# Side-chain replacements in a nanobody designed against a GIY-YIG domain-containing protein

Target, a GIY-YIG domain-containing protein: MGGWVYIMTNKRDGVLYVGVTADIAARVTQHRSGEGAAFCRRYGLKRLVYAEPHDDIRDAIAREKAMKAWKREWKVELIEKANAEWSDLYGTLV

Starting nanobody, numbered sequentially along the chain: QWQLVESGGGLVQAGGSLRLSCTASGFTSSSYDMAWYRQTAGNEREWVAFISTLGLRPYAKSVKGRFTISRDNAKNTVYLQMNSLKPEDTAVYYCATIGIDAESGEPVLYWGQGTPVTVSS

The two are predicted to dock like this:
């Protein structure tokens, strides 16, 4: 069973939320509608700026836990290396 | 027991180079994110370089372009190649890893004992 580690934000260089899910399209839709994480609702985090797949959801969970301990600069570099424009990747899921 | 042992520090003239090593024991270093920090007397430890399990390698602004982090998985070792050294790079350098505390399930940093680097002008 696979999984995804992903990052939500509200704008370029904005507030960052690291999450993990088995179904990235469904979970990101929840965040965008305000029915996901309270943190995402509180800060209006509706833009998906990073996603990485894992073949095993357990690896994705362990990865998400590690990334929550990352310094902000490390998360920003990750986003910009894969998505220099901070484009919303949600359109690629639907 | 997880251990990190740094080596390769010493005295070097400004403009010179050093390569620091961080050898891990008790775990497979390639399975974890690794970082280098440094500390001057009276100050908090400052992040220098990071290497993720997937090869992302961010650097602090003060060292970008001069320092390079790398791994040798066969030796269970992470390196910091330090070029164009400046007196302000003088510090004790620490290797660190982000592990998961078995009791709490939360991420935690594990540290080595450090290796001193002195850059003379």
């Amino acid at each position: 069973m696979g999984g995804w580690v992903y990052i939500m934000t509200n704008k370029r260089d904005g507030v960052l939320y690291v999450g993990v899910t088995a179904d990235i399209a469904a979970r990101v839709t929840q965040h965008r509608s305000g029915e996901g994480a309270a943190f995402c609702r509180r800060y209006g985090l509706k833009r998906l700026v990073y996603a990485e797949p894992h073949d095993d959801i357990r690896d994705a969970i362990a990865r998400e836990k590690a990334m929550k301990a990352w310094k902000r600069e490390w998360k920003v570099e990750l986003i910009e290396k894969a998505n220099a424009e901070w484009s919303d990747l949600y359109g690629t899921l639907v | 027991q997880w251990q990190l042992v740094e080596s390769g520090g010493g005295l070097v003239q400004a403009g010179g180079s050093l390569r620091l090593s961080c050898t891990a024991s008790g775990f497979t270093s390639s399975s974890y994110d690794m970082a280098w920090y440094r500390q001057t007397a009276g100050n908090e430890r400052e992040w220098v370089a990071f290497i993720s399990t997937l090869g992302l390698r961010p650097y602090a602004k003060s060292v970008k372009g001069r320092f390079t982090i790398s791994r040798d998985n066969a030796k269970n070792t992470v390196y910091l190649q330090m070029n164009s050294l400046k007196p302000e790079d003088t510090a004790v350098y620490y290797c660190a890893t982000i592990g998961i505390d078995a009791e709490s399930g939360e991420p935690v940093l594990y540290w080595g004992q450090g290796t001193p680097v002195t850059v003379s002008s």

All structures, and all judgments of whether binding rises, falls or holds, are computed rather than measured.

1. As a result of replacing L with D at position 56, much predicted affinity is lost relative to the starting design, which serves as the template until a candidate improves on it. The binder's L56, in CDR2, rests against target W70, E77 and L78, whereas the candidate yields no reliable model of the complex. Aspartate probably suits this site poorly because it removes nonpolar surface and brings a negative charge near target E77.

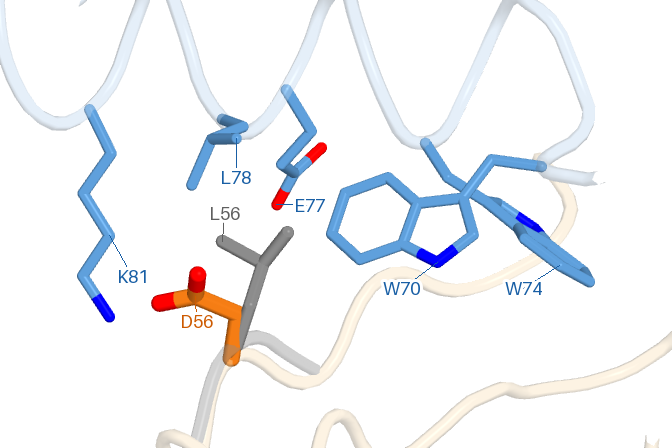
L to D at position 56 is overlaid on the template's pose near target W70, E77 and L78, with the old side chain gray, the new one orange and target residues blue. Each close-up shows one of several predicted models, with close polar atoms joined by dashes; the text counts only contacts that most of the models share.

2. Per the model, binding after replacing P with V at position 58 moves sharply upward relative to the template. Both residues at this CDR2 position lie against target W74 and E77, so a change of partners does not explain the gain. Valine may fit the tryptophan surface better, or the backbone may benefit from losing the constraint of the proline ring. This candidate becomes the template.

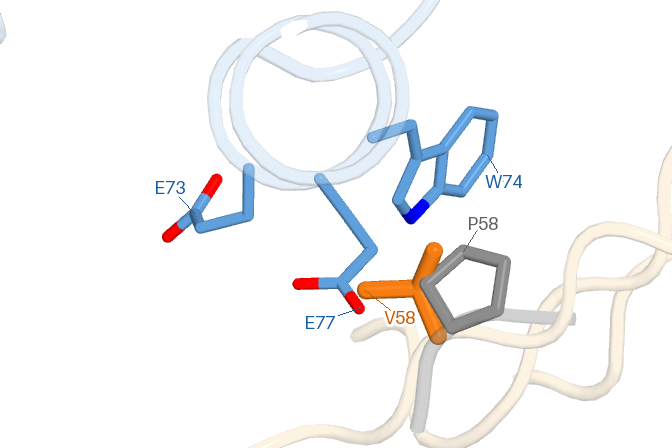
P to V at position 58 is shown with target E73, W74 and E77.

3. Replacing P with G at position 107, in CDR3, has essentially no effect on predicted binding. Proline contacts target K65 and A69, while glycine only grazes A69. Elsewhere, binder D33 loses its salt bridge to target R63, and binder L56 and I98 leave target K81 and A66, respectively. New contacts may compensate, as binder L54 meets target R63, binder I98 meets target W74, and binder I100 meets target A69. The template keeps P107.

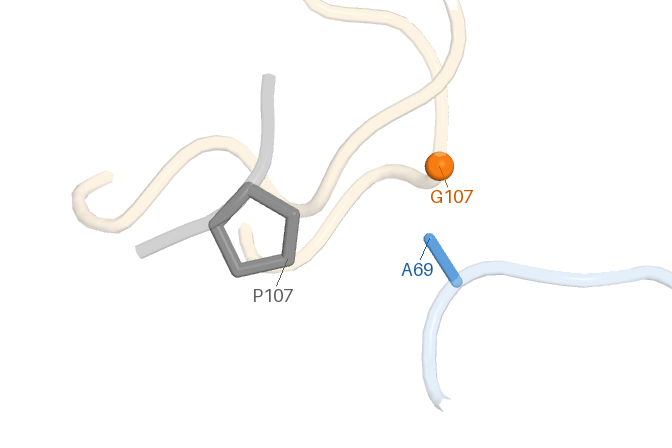
P to G at position 107 is shown beside target A69, with the template overlaid on the candidate's pose.

4. The sequence containing P to Y at position 107 is predicted to bind the target more loosely. Tyrosine keeps the contact with target A69 but not with K65. Binder I98 trades target A66 and A69 for W74, and the backbone of binder G105 loses its hydrogen bond to target K65. Since glycine is tolerated here, the likelier problem is that a bulky ring displaces CDR3 from the target helix. The replacement is not kept.

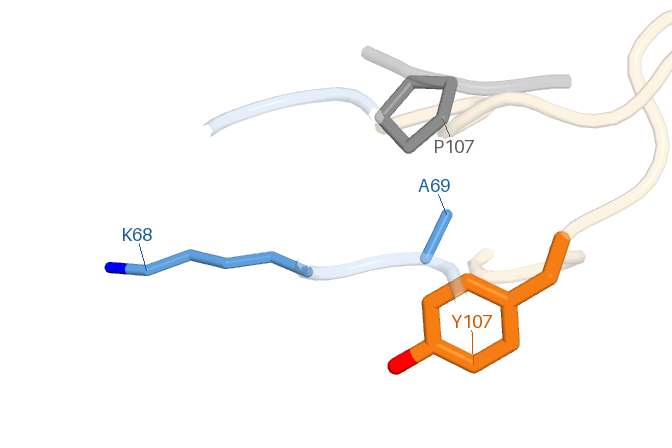
P to Y at position 107 is shown near target K68 and A69, with the template overlaid on the candidate's pose.

5. Modelled binding with L to K at position 56 worsens greatly. In the template, leucine lies against target E77, L78 and K81, but the lysine candidate cannot be placed with confidence. Lysine might in principle pair with target E77, yet it also brings charge toward L78 and K81. Together with the aspartate result, this suggests that the site favors a nonpolar side chain over either charge. L56 stays.

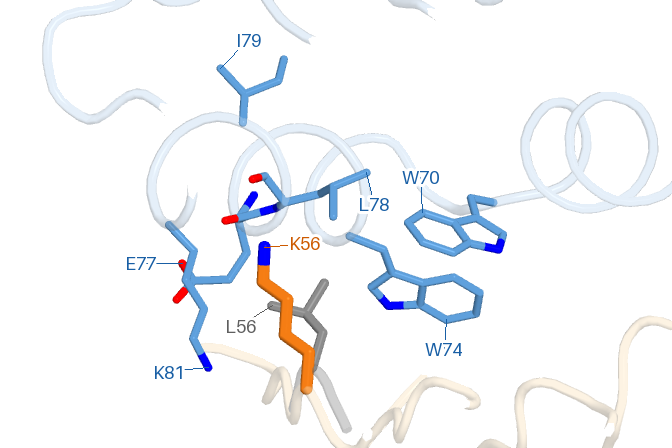
L to K at position 56 is overlaid on the template's pose near target E77, L78 and K81.

6. Consider D to E at position 33, in CDR1. Relative to the template, the computed affinity is greatly lowered. Binder D33 forms a salt bridge with target R63 and both hydrogen-bonds to and rests against target W70. With glutamate, no dependable arrangement emerges. The charge is unchanged, so the extra methylene probably carries the carboxylate beyond the place where it fits. The template retains D33.

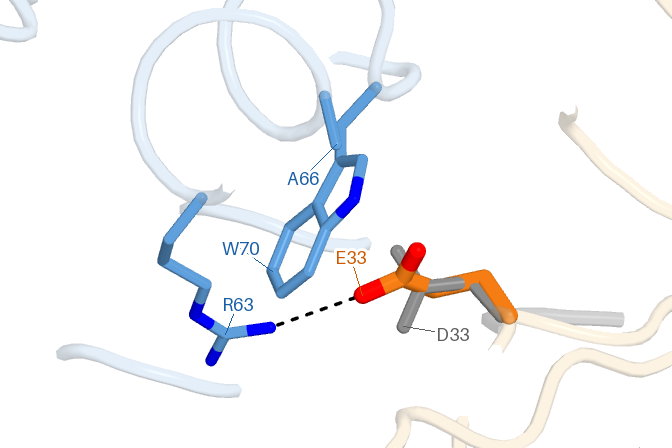
D to E at position 33 is shown with target R63, A66 and W70.

7. As a result of D to L at position 33, F to S at 50, S to G at 52 and P to Y at 107, much predicted affinity is lost. In the template, binder D33, F50 and S52 surround target W70, and F50 also meets target W74. The candidate has no trustworthy pose, plausibly because this cradle is dismantled. Y107 is already unfavorable alone, but the share of each replacement is unknown, and none is kept.

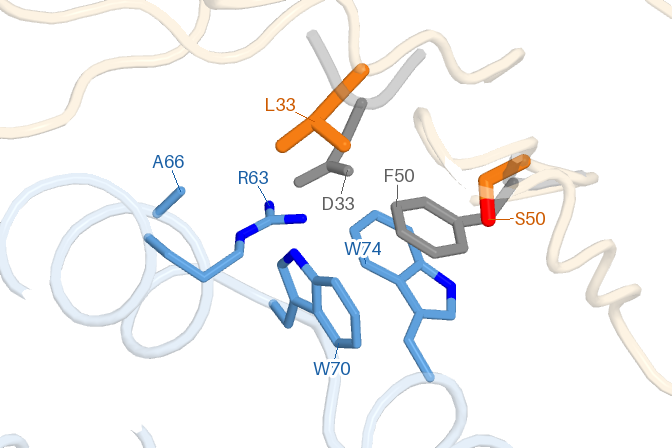
D to L at position 33 and F to S at 50 are overlaid on the template's pose near target R63, W70 and W74.

8. Per the model, binding after replacing F with W at position 50 moves steeply downward. The CDR2 phenylalanine sits against target W70 and W74, and with tryptophan the placement of the binder becomes uncertain. Aromatic character alone seems insufficient, and the larger indole may crowd the target's own rings. F50 remains.

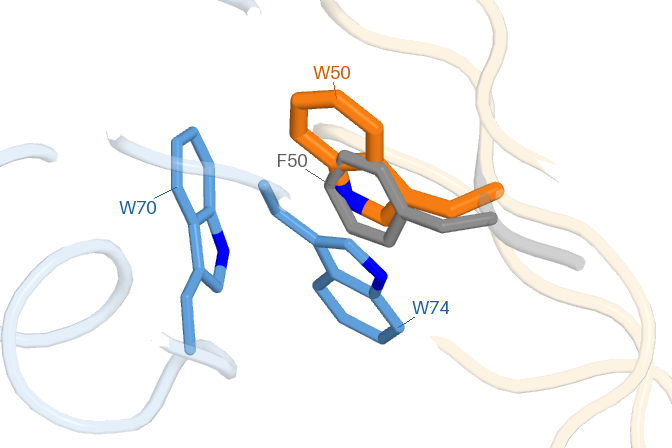
F to W at position 50 is shown with target W70 and W74.

9. Replacing G with I at position 99 improves predicted binding. Neither residue makes a lasting contact with the target, so the contacts do not explain the result. The position lies in CDR3 between binder I98 and I100, which do touch the target, and a branched side chain may steady this stretch by restricting its backbone. The candidate becomes the template, now carrying V58 and I99.

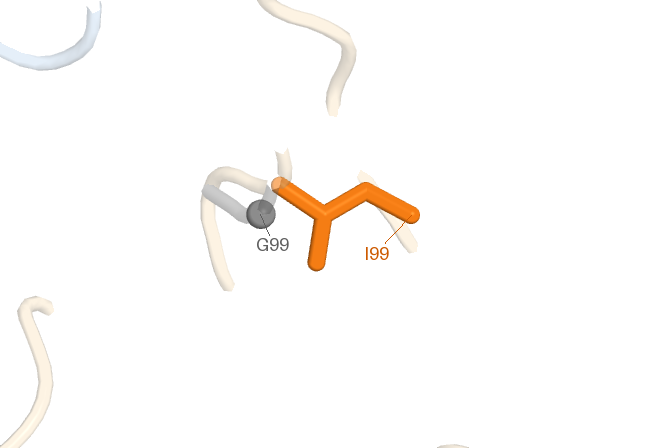
G to I at position 99 is shown, with no target residue close enough to be drawn.

10. The sequence containing S to I at position 31, V to L at 58, I to V at 100 and S to L at 104 is expected to bind far more loosely. In the template, V58 meets target W74 and E77, and I100 meets target K65, while binder S31 and S104 have no consistent partner. The candidate gives no reliable complex. Lengthening residue 58 or shortening residue 100 could spoil the fit, but neither is tested alone. The template is unchanged.

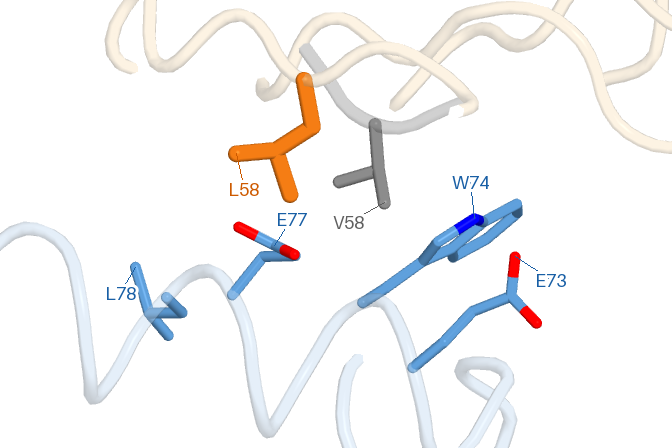
V to L at position 58 is shown with target E73, W74, E77 and L78.

11. Predicted binding with F to R at position 50, S to E at 52, T to A at 53 and L to F at 54 worsens severely. In the template's CDR2, F50 and S52 lie against target W70, whereas T53 and L54 only brush target R63 and E52, respectively. No convincing pose is found. Placing charged groups against the target's tryptophans is a plausible cause, although the effects cannot be separated. The candidate is set aside.

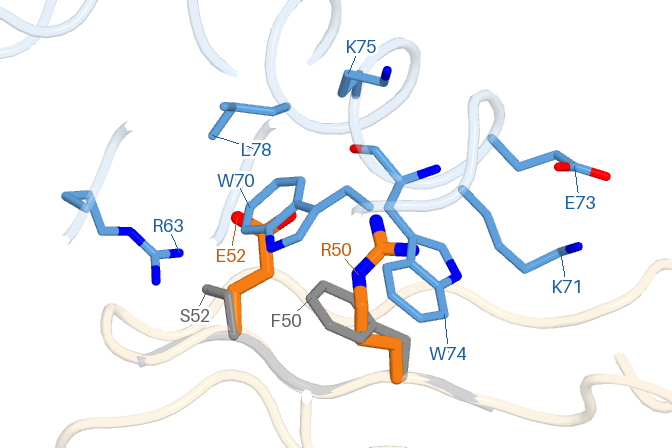
F to R at position 50 and S to E at 52 are overlaid on the template's pose near target R63, W70 and W74.

12. Consider D to W at position 33, L to W at 56, V to K at 58 and P to Q at 107. The computed affinity falls far below the template's, and the binding geometry is unresolved. The original residues span the target site, from R63, K65 and A69 through both tryptophans to E77, L78 and K81. Added bulk, the missing carboxylate and a charge beside target W74 may all contribute. None of these replacements is carried forward.

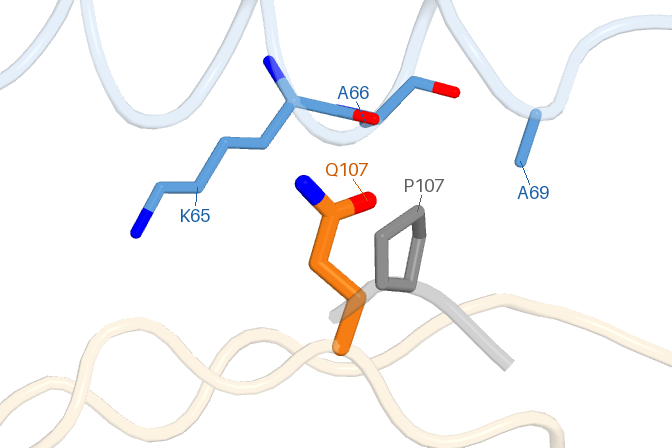
P to Q at position 107 is overlaid on the template's pose near target K65, A66 and A69.

13. As a result of T to I at position 53, A to R at 102, G to E at 105 and P to G at 107, predicted affinity is gained. Binder G105, in CDR3, only skims target K65, but E105 forms a salt bridge with it. Binder residue 53 still grazes target R63, residue 102 still has no stable partner, and G107 touches target K65 and A69 more lightly than proline does. The salt bridge is an attractive explanation, especially as G107 alone is neutral in candidate 3, but no candidate isolates it. All four replacements enter the template.

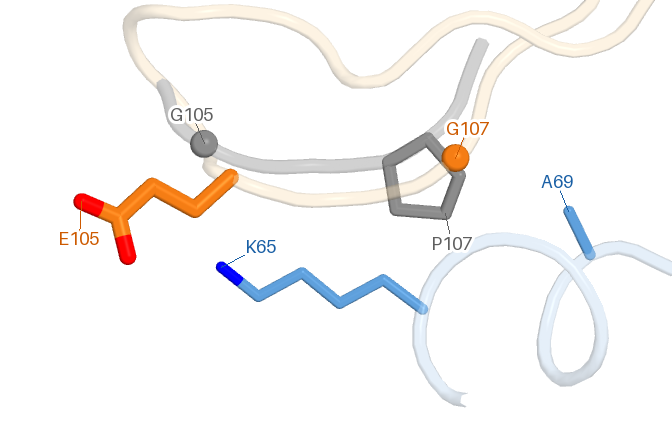
P to G at position 107 and G to E at 105 are shown with target K65 and A69.

14. Per the model, binding after L to Y at position 54, R to I at 57, E to G at 105 and L to K at 109 moves far downward. The salt bridge to target K65 gives way to a backbone hydrogen bond from binder G105. Binder Y54 gains only glancing contacts with target E52, H54 and R63, residue 57 still brushes target E77, and residue 109 still lacks a steady contact. Elsewhere, binder I98 leaves target A66, binder I100 reaches target A62, and binder R102 pairs with target D56 while nearing the like charge of target R58. The lost bridge may contribute, but earlier templates also carry G105, so it is unlikely to be the whole explanation. The template stands.

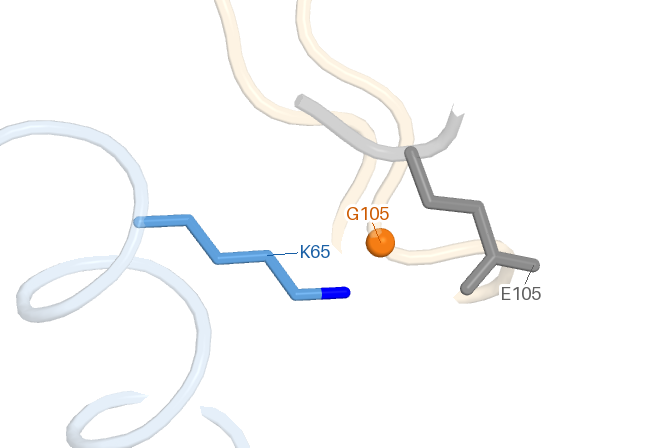
E to G at position 105 is shown beside target K65, with the template overlaid on the candidate's pose.

15. Changing F to K at position 50, L to I at 56, R to Y at 57 and I to N at 98 greatly weakens predicted binding. The model cannot settle on a complex. Polar groups replace binder F50, which meets target W70 and W74, and binder I98, which covers target A66 and A69. Loss of this nonpolar packing is a reasonable suspect, though the altered branching at 56 and the new ring at 57 may also matter. The candidate is not retained.

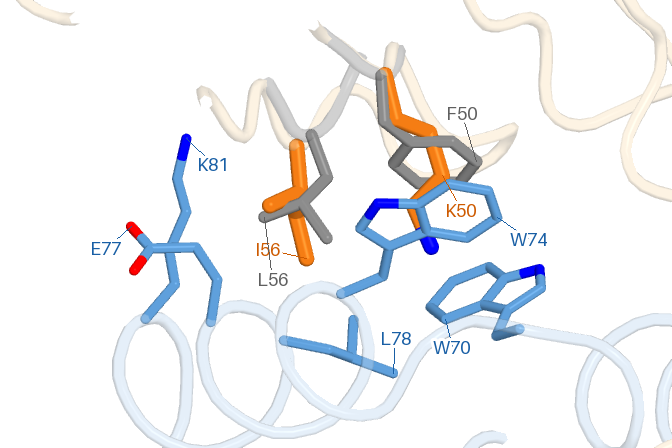
L to I at position 56 and F to K at 50 are overlaid on the template's pose near target W70, W74, E77 and L78.

16. The sequence containing D to Y at position 33 is predicted to bind much more loosely. Its pose is uncertain, and tyrosine lacks the charge with which aspartate pairs with target R63. However, glutamate keeps that charge and also fares badly, while candidate 3 loses the bridge at no net cost. Aspartate's short length and its fit against target W70 may therefore matter at least as much as its charge. D33 is kept.

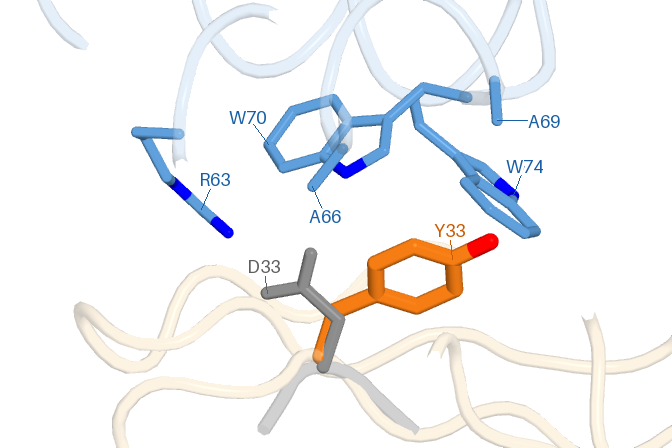
D to Y at position 33 is overlaid on the template's pose near target R63, A66 and W70.

17. Computed binding with L to M at position 56 holds at about the template's level. Methionine lies against target W70, E77, L78 and K81, just as leucine does. Its similar size and nonpolar character probably let it fill a site that accepts neither aspartate nor lysine. With no clear gain, the template keeps L56.

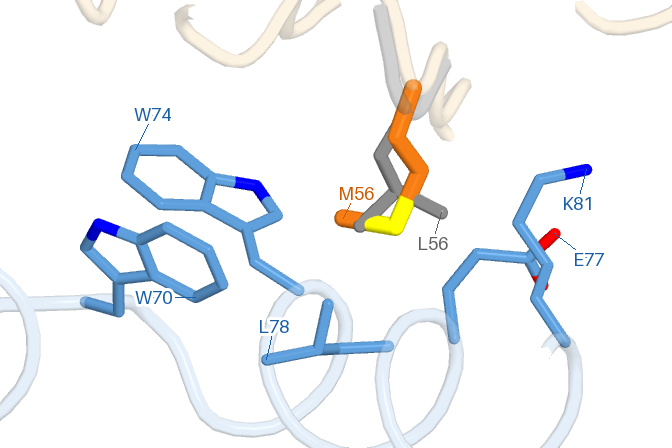
L to M at position 56 is shown with target W70, E77, L78 and K81.

The best design overall is candidate 13: QWQLVESGGGLVQAGGSLRLSCTASGFTSSSYDMAWYRQTAGNEREWVAFISILGLRVYAKSVKGRFTISRDNAKNTVYLQMNSLKPEDTAVYYCATIIIDRESEEGVLYWGQGTPVTVSS

It differs from the start by P to V at position 58, G to I at 99, and the joint replacements T to I at 53, A to R at 102, G to E at 105 and P to G at 107. Its predicted binding is far better than that of the starting nanobody, and its interface is modelled with confidence.

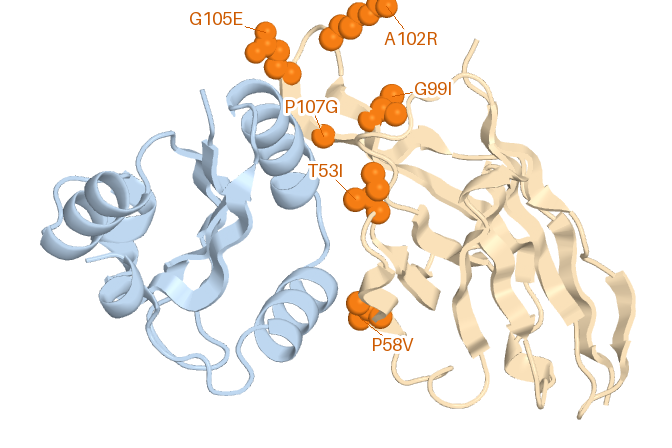
The whole final complex is shown with the target pale blue, the binder pale orange and the side chains that differ from the start as orange spheres.

The predictions favor a binder that fits closely around target W70 and W74. Binder D33, F50, S52 and L56 surround W70, while binder A35, F50, V58 and the framework residue W47 meet W74. The preferred side chains are a short aspartate at 33, which also reaches target R63, phenylalanine over tryptophan at 50, leucine or methionine at 56, and valine over proline at 58. Positions 35, 47 and 52 are never varied alone, so their preferences remain open.

In CDR3, the favored design lays nonpolar I98 and I100 along target K65, A66 and A69, with isoleucine preferred to glycine between them. Binder E105 pairs with target K65, although its benefit is seen only alongside other replacements, and position 107 accepts proline or glycine. The predictions argue against larger residues at 33 or 50, either charge at 56, and tyrosine at 107. Every candidate that changes several of the residues around the target's tryptophans at once is also predicted to bind far worse.